Designing a minibinder against a DUF4145 domain

A tryptophan near the start of the target chain marks this binding site, a mostly helical surface where nonpolar side chains mix with charged ones. The target is a DUF4145 domain-containing protein from Novosphingobium sp. PASSN1, and the binder is a 74-residue minibinder that meets it with two helices. Every structure and binding outcome here is computed, and none is measured.

Target sequence: MLAASAIDWMLKEKGYKDGSLYSRIEKASQDGLFTSEMRDWAHEIRLSANDPRHADEDYFGSTIEQVDQIIQFAESLGEYLFVLPARIRKWKGQAK

Starting binder, initially the best design so far: SPDDQIIGHFAGFQRDLAGLRRRLRALRRARDARPGDPATDRDVAAGLAAILRDLLLAWHRTSRKIDPILRAMQ

Predicted starting complex, target first:
Amino acid sequence: MLAASAIDWMLKEKGYKDGSLYSRIEKASQDGLFTSEMRDWAHEIRLSANDPRHADEDYFGSTIEQVDQIIQFAESLGEYLFVLPARIRKWKGQAK
Amino acid sequence: SPDDQIIGHFAGFQRDLAGLRRRLRALRRARDARPGDPATDRDVAAGLAAILRDLLLAWHRTSRKIDPILRAMQ
């Protein structure tokens, strides 16, 4: 749920608001927002993230390993979406 | 500069993640110390839920700081 919510939230911020989470990840990848590796990783997280209604985990649908992966993905995606473009803009401005 | 502000806000997010990682490591140690113990499993599950909630809140706070900067750069 949280990993899917984090991915969902980031996609909505970038204008990917329509359709399923699956289709929005696909569209973001087609448009170049994600590398193909990040697309595959986002889908892996989506499939492993448990909807409380689907999980046979009566208290919680995620494991320690899943949460670790979610934290790593959130950091990597934020670096890709926010930090790398900012660094590139700075480098280009310094070259001028 | 706007780009320095973006990088700075993300560094704040990374500090928040370091805290979440410390909590996750503590939960991993608890699980490994008593594998299969129901009371431990319940405590780990509660801790995981709290970490996930705090991750979303940290991401949201960071995005709220960065998004206006990005919009102003259009």

Does S63G, in the binder's second helix, give stronger predicted binding than the starting design? No, the two are about equal. Ser63 rests against the target's Trp9, which glycine only grazes, so that small contact seems dispensable. The serine stays.

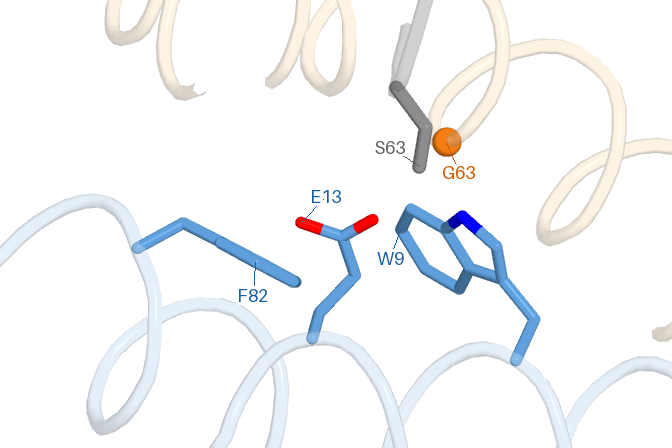
S63G near the target's Trp9, Glu13 and Phe82, with the old side chain in gray, the new in orange and target residues in blue. The close-ups each come from a single predicted structure, whose polar contacts are dashed; the text goes by what most predictions agree on, which may be fewer bonds.

What does H60R do to the modelled strength of the complex? It strengthens it. His60, in the second helix, lies against the target's Trp9. Arginine keeps that contact and adds a salt bridge to the target's Glu13, so its reach and positive charge probably explain the gain. This variant becomes the best design so far.

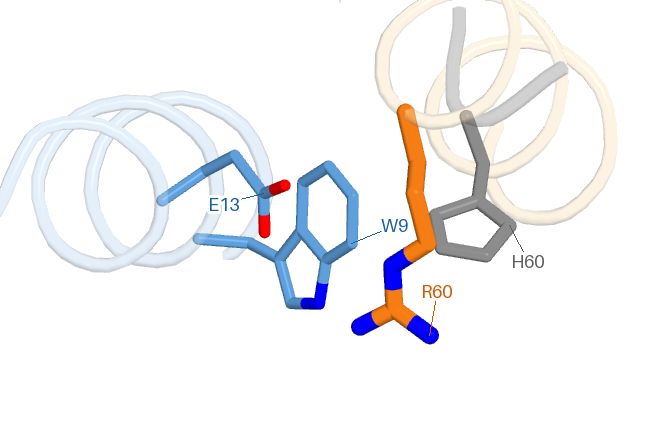
H60R beside the target's Trp9 and Glu13.

Is the D3N variant predicted to be the better binder? No, it is comparable and is not kept. At the start of the binder's first helix, a salt bridge to the target's Arg89 becomes a hydrogen bond, which apparently serves as well.

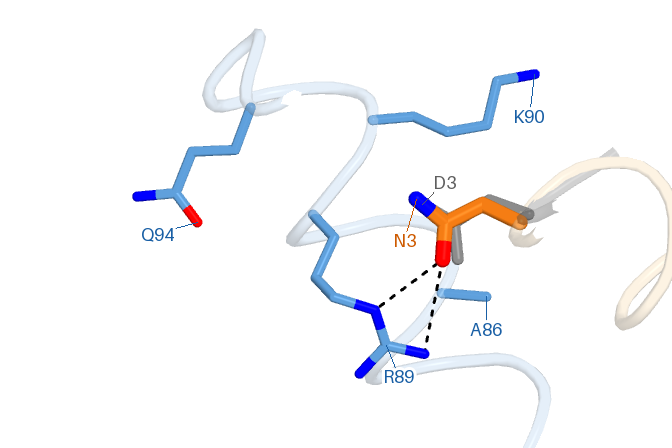
D3N with the target's Ala86, Arg89 and Lys90.

Is I66F expected to raise or lower affinity? It is expected to lower it sharply. Both side chains touch the target's Phe82 from the second helix, but the binder's Trp59 now loses contact with the target's Leu81. The larger, rigid ring may crowd this patch, though the contacts hardly explain so large a drop. Ile66 stays.

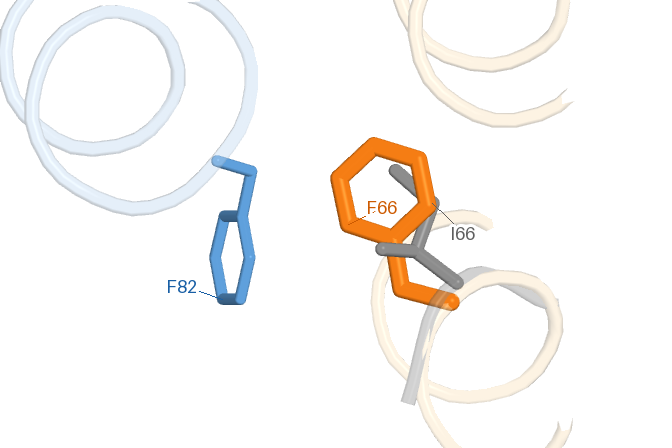
I66F next to the target's Phe82.

Is a variant combining F13Y, R21D, R28Q and L56P predicted to bind worse than the best design so far? Yes, and it is set aside. Binder position 21, in the first helix, gives up a salt bridge to the target's Glu75 and puts a negative charge near Asp68. Proline, which tends to disrupt helices, loses Leu56's contacts with the target's Ala6 and Trp9. Tyr13 only brushes the target's Ala74, while Gln28 still reaches Ile64. No single cause can be separated out.

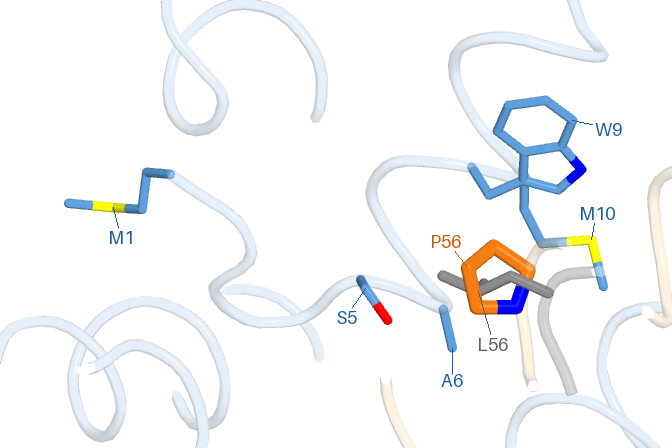
L56P near the target's Ser5, Ala6 and Trp9.

Do D3N, I7L, F10Y and A50S together bring stronger predicted binding? Yes, and all four are carried into the new best design so far. In the first helix, Tyr10 keeps phenylalanine's packing against the target's Gly78, Glu79 and Val83, and its hydroxyl adds a hydrogen bond to the backbone of Glu75. Leu7 lies on the target's Val83 and Ala86, where isoleucine met Ala86 and Arg87. Ser50 has no lasting contact, and D3N alone made little difference. The new hydrogen bond is a plausible contributor, but it is not tested in isolation.

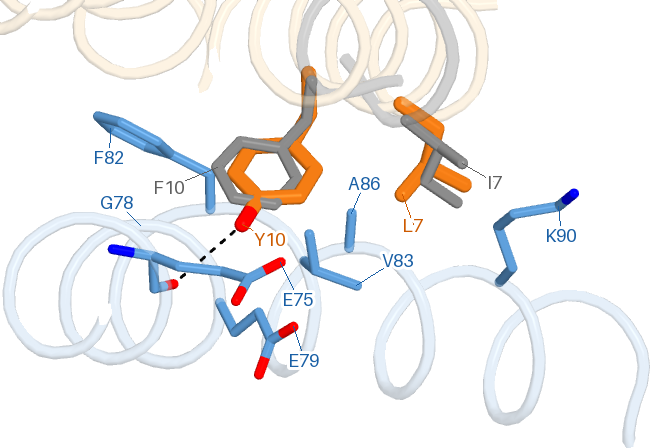
F10Y and I7L with the target's Glu75, Gly78, Glu79, Val83 and Ala86.

What do L17N, R21Y, R42K and L56V do to the modelled complex? They weaken it and are discarded. Tyr21 still touches the target's Ile71 but cannot form arginine's salt bridge to Glu75. Lys42 loses the target's Phe60, the shorter Val56 loses Met1, and Asn17 brings a polar group against Ile71. Any of these could contribute.

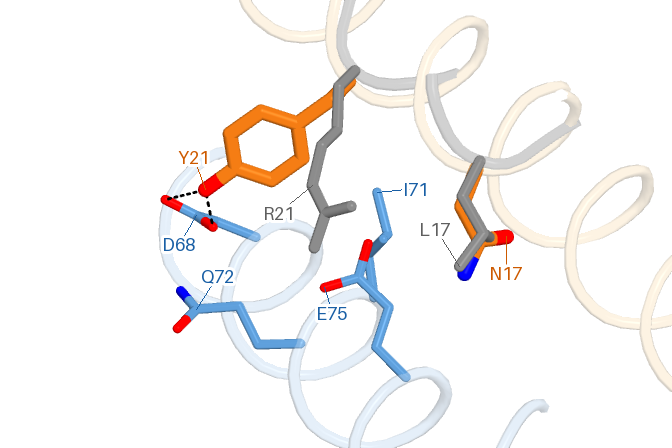
R21Y and L17N near the target's Ile71 and Glu75.

Is the R31K variant predicted to bind better? No, it binds about the same and is not adopted. Late in the first helix, lysine keeps arginine's contact with the target's Ile64 but drops the salt bridge to Glu65, which seems to add little.

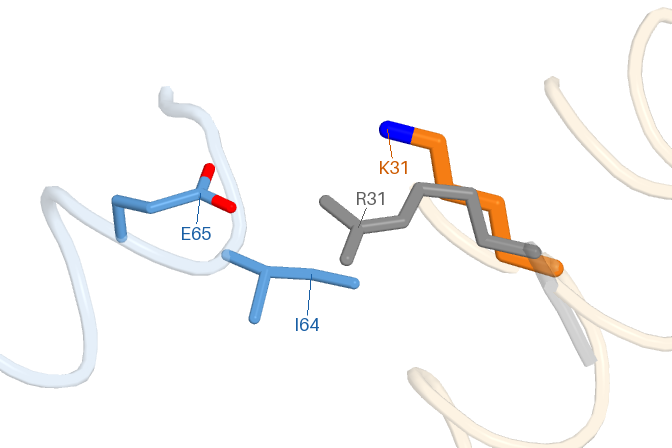
R31K beside the target's Ile64 and Glu65.

Are Y10F, R34D, L56G and D67N together expected to enhance or reduce affinity? They are expected to reduce it, so none is kept. Phe10 lacks the hydrogen bond to the target's Glu75 backbone, and neutral Asn67 loses the salt bridge to the target's Lys14. Glycine gives up nearly all of Leu56's packing on the target's Met1, Ala6 and Trp9. Binder position 34, in a loop, has no lasting contact either way, so the other substitutions are likelier causes.

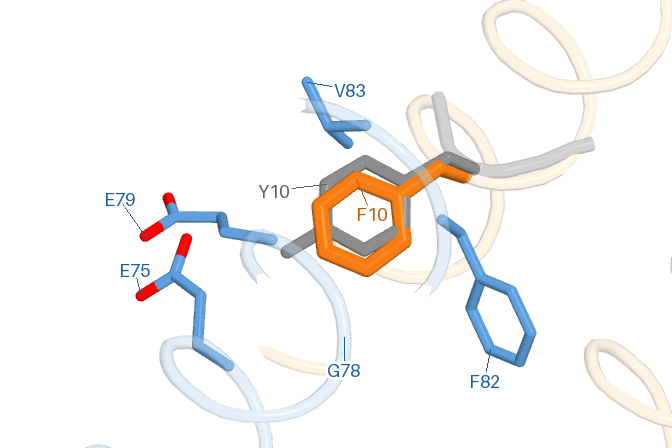
Y10F with the target's Glu75, Gly78, Glu79 and Val83.

Is the N3D variant worse in predicted binding than the best design so far? No, they are comparable. Aspartate restores the salt bridge to the target's Arg89, again with no evident benefit over a hydrogen bond. Asn3 remains.

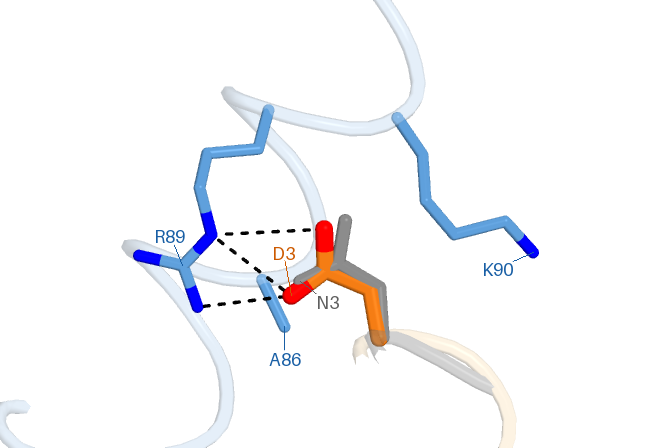
N3D near the target's Ala86, Arg89 and Lys90.

Does N3E bring about stronger predicted binding? No, it matches the best design so far, which stands. The longer glutamate also pairs with the target's Arg89 and touches Ala86 and Lys90, suggesting that this end of the interface accepts polar side chains of differing length and charge.

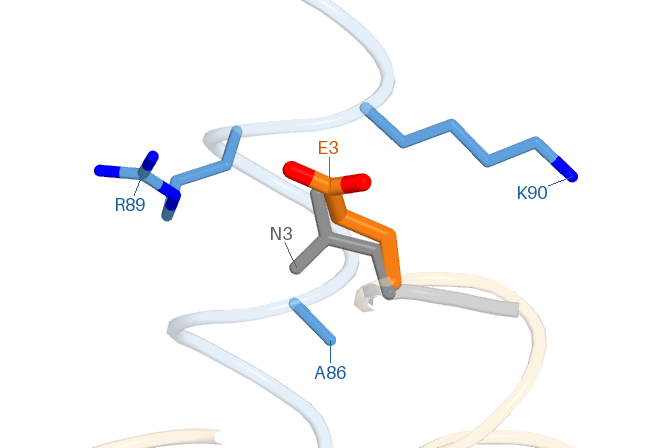
N3E near the target's Ala86, Arg89 and Lys90.

What does R53E do to the computed strength of the complex? Nothing notable. Arg53, in the second helix, only skims the target's Met1, and glutamate makes no lasting contact. The position is probably too peripheral for a charge reversal to matter, and arginine stays.

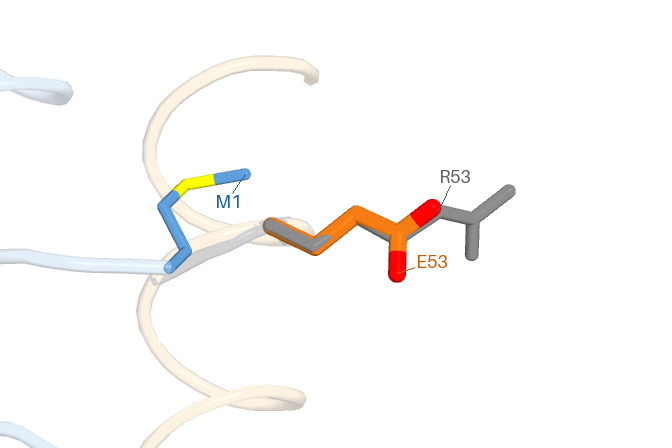
R53E near the target's Met1.

Is the L52V variant predicted to be the better binder? No, it is comparable, and leucine is retained. This second-helix residue keeps its contact with the target's Val67, losing Met1 and Ile70 but picking up Leu2. The nonpolar patch appears to accommodate a smaller side chain.

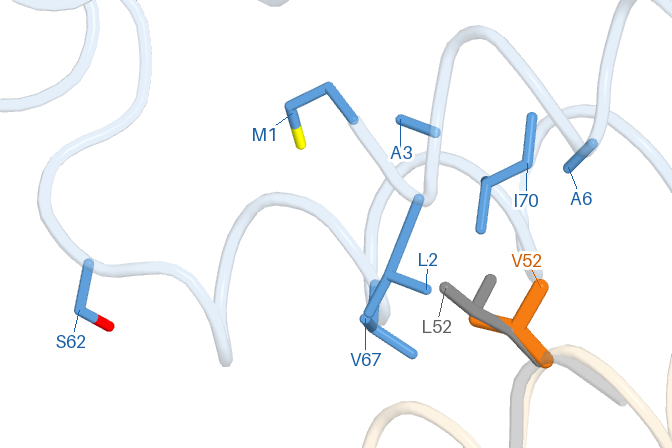
L52V among the target's Met1, Leu2, Val67 and Ile70.

Is the combination of F13M, L27V, D41E and R60E expected to help or hurt affinity? It is expected to hurt, and it is dropped. Glu60 cannot form arginine's salt bridge with the target's Glu13, and the binder's Arg64 loses its own bridge to that residue. Met13 has less contact with the target's Ala74, Val27 has more with Ile64, and Glu41 loses a faint touch on Phe60. The charge reversal is the natural suspect given H60R, although it is not isolated.

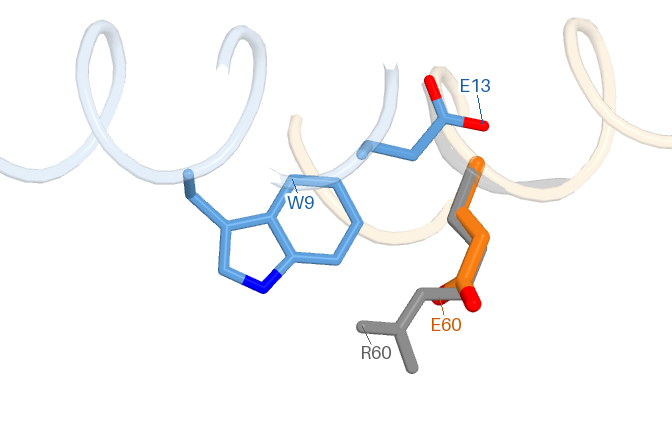
R60E beside the target's Trp9 and Glu13.

Is a variant with N3D, Y10F, D67L and L70I predicted to bind worse? Yes, far worse, and it goes no further. Leu67 trades the salt bridge with the target's Lys14 for contact with Phe82, which binder position 70 touches before and after. Phe10 again lacks the backbone hydrogen bond. Since N3D alone changed little, the lost polar contacts may be responsible, perhaps along with crowding around the target's Phe82.

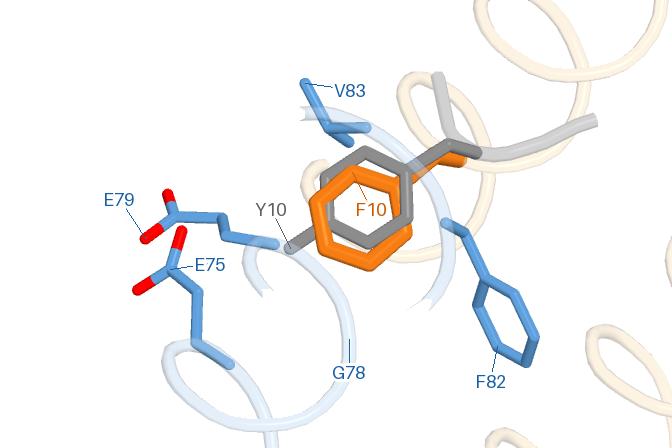
Y10F with the target's Glu75, Gly78, Glu79 and Val83.

Does R31Q strengthen predicted binding? No, binding is about level, and Arg31 stays. Like lysine, glutamine rests on the target's Ile64 without bridging to Glu65, so this position does not seem to need a charge.

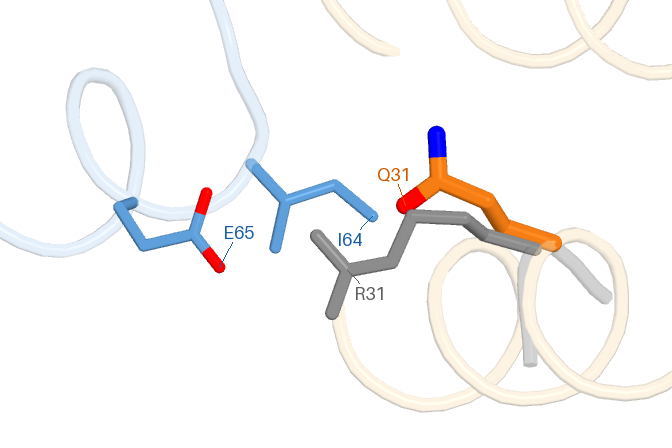
R31Q beside the target's Ile64 and Glu65.

What does L24I do to the modelled strength of the complex? Very little, so it is not kept. From the first helix, isoleucine still covers the target's Ile64 and Val67 and touches Ile71 in place of Asp68. Either isomer appears to suit this nonpolar stretch.

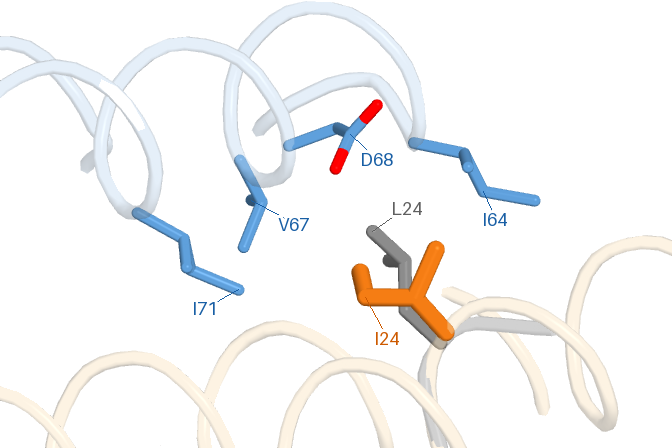
L24I with the target's Ile64, Val67, Asp68 and Ile71.

Is a variant carrying L7M, R31K, A45Q and L70D predicted to be the better binder? No, it is comparable and is not adopted. Met7 keeps leucine's contacts with the target's Val83 and Ala86, and Lys31 again loses the bridge to Glu65. Gln45 exchanges contact with the target's Phe60 for a hydrogen bond to the Ser62 backbone, while Asp70 leaves Phe82 to pair with Arg89. Gains and losses may cancel.

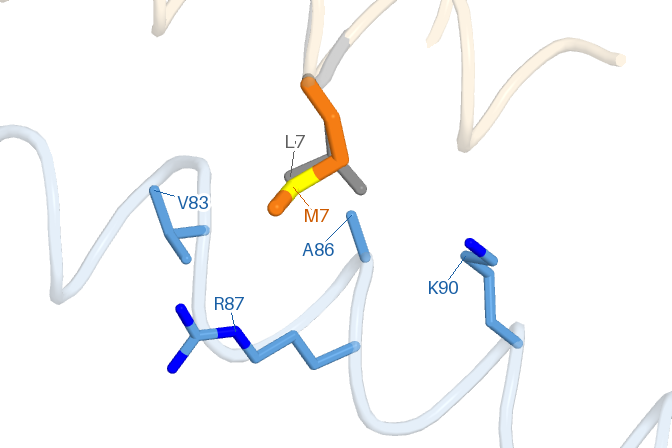
L7M near the target's Val83 and Ala86.

The best design overall carries D3N, I7L, F10Y, A50S and H60R, and is predicted to bind far better than the starting design, with a confidently modelled interface.

Final sequence: SPNDQILGHYAGFQRDLAGLRRRLRALRRARDARPGDPATDRDVAAGLASILRDLLLAWRRTSRKIDPILRAMQ

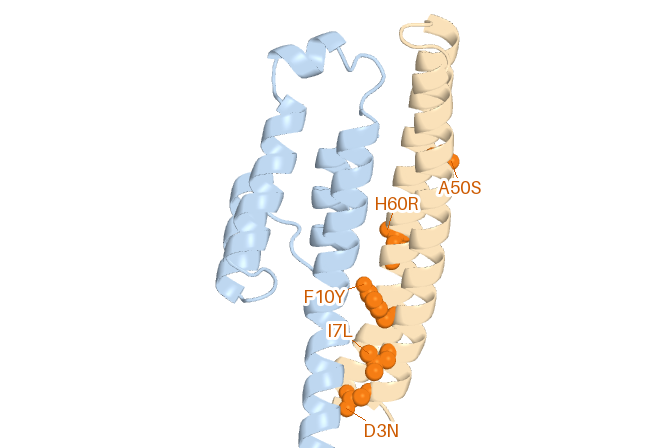
The final complex, with the target in pale blue, the binder in pale orange and the side chains that differ from the start as orange spheres.

For this target, the predictions favor a nonpolar core with well-matched charges around it. The binder's Leu24, Leu48, Leu52 and Leu55 cover the stretch of target helix from Ile64 to Ala74, and similar aliphatic residues are tolerated at 24 and 52. Leu56 meets the target's Met1, Ala6 and Trp9, while Trp59 lies among Met10, Leu77, Leu81 and Phe82. The best-supported choices are arginine at binder position 60, opposite the target's Glu13, and isoleucine rather than phenylalanine at 66, against Phe82.

On evidence from combined substitutions only, the predictions also favor binder Tyr10 and Arg21 for the target's Glu75, Asp67 for its Lys14, and leucine at 56 over proline, glycine or valine. They argue against acidic residues at binder positions 21 and 60, which face acidic parts of the target. Binder positions 3, 31 and 53 accept the polar alternatives tried with little predicted change.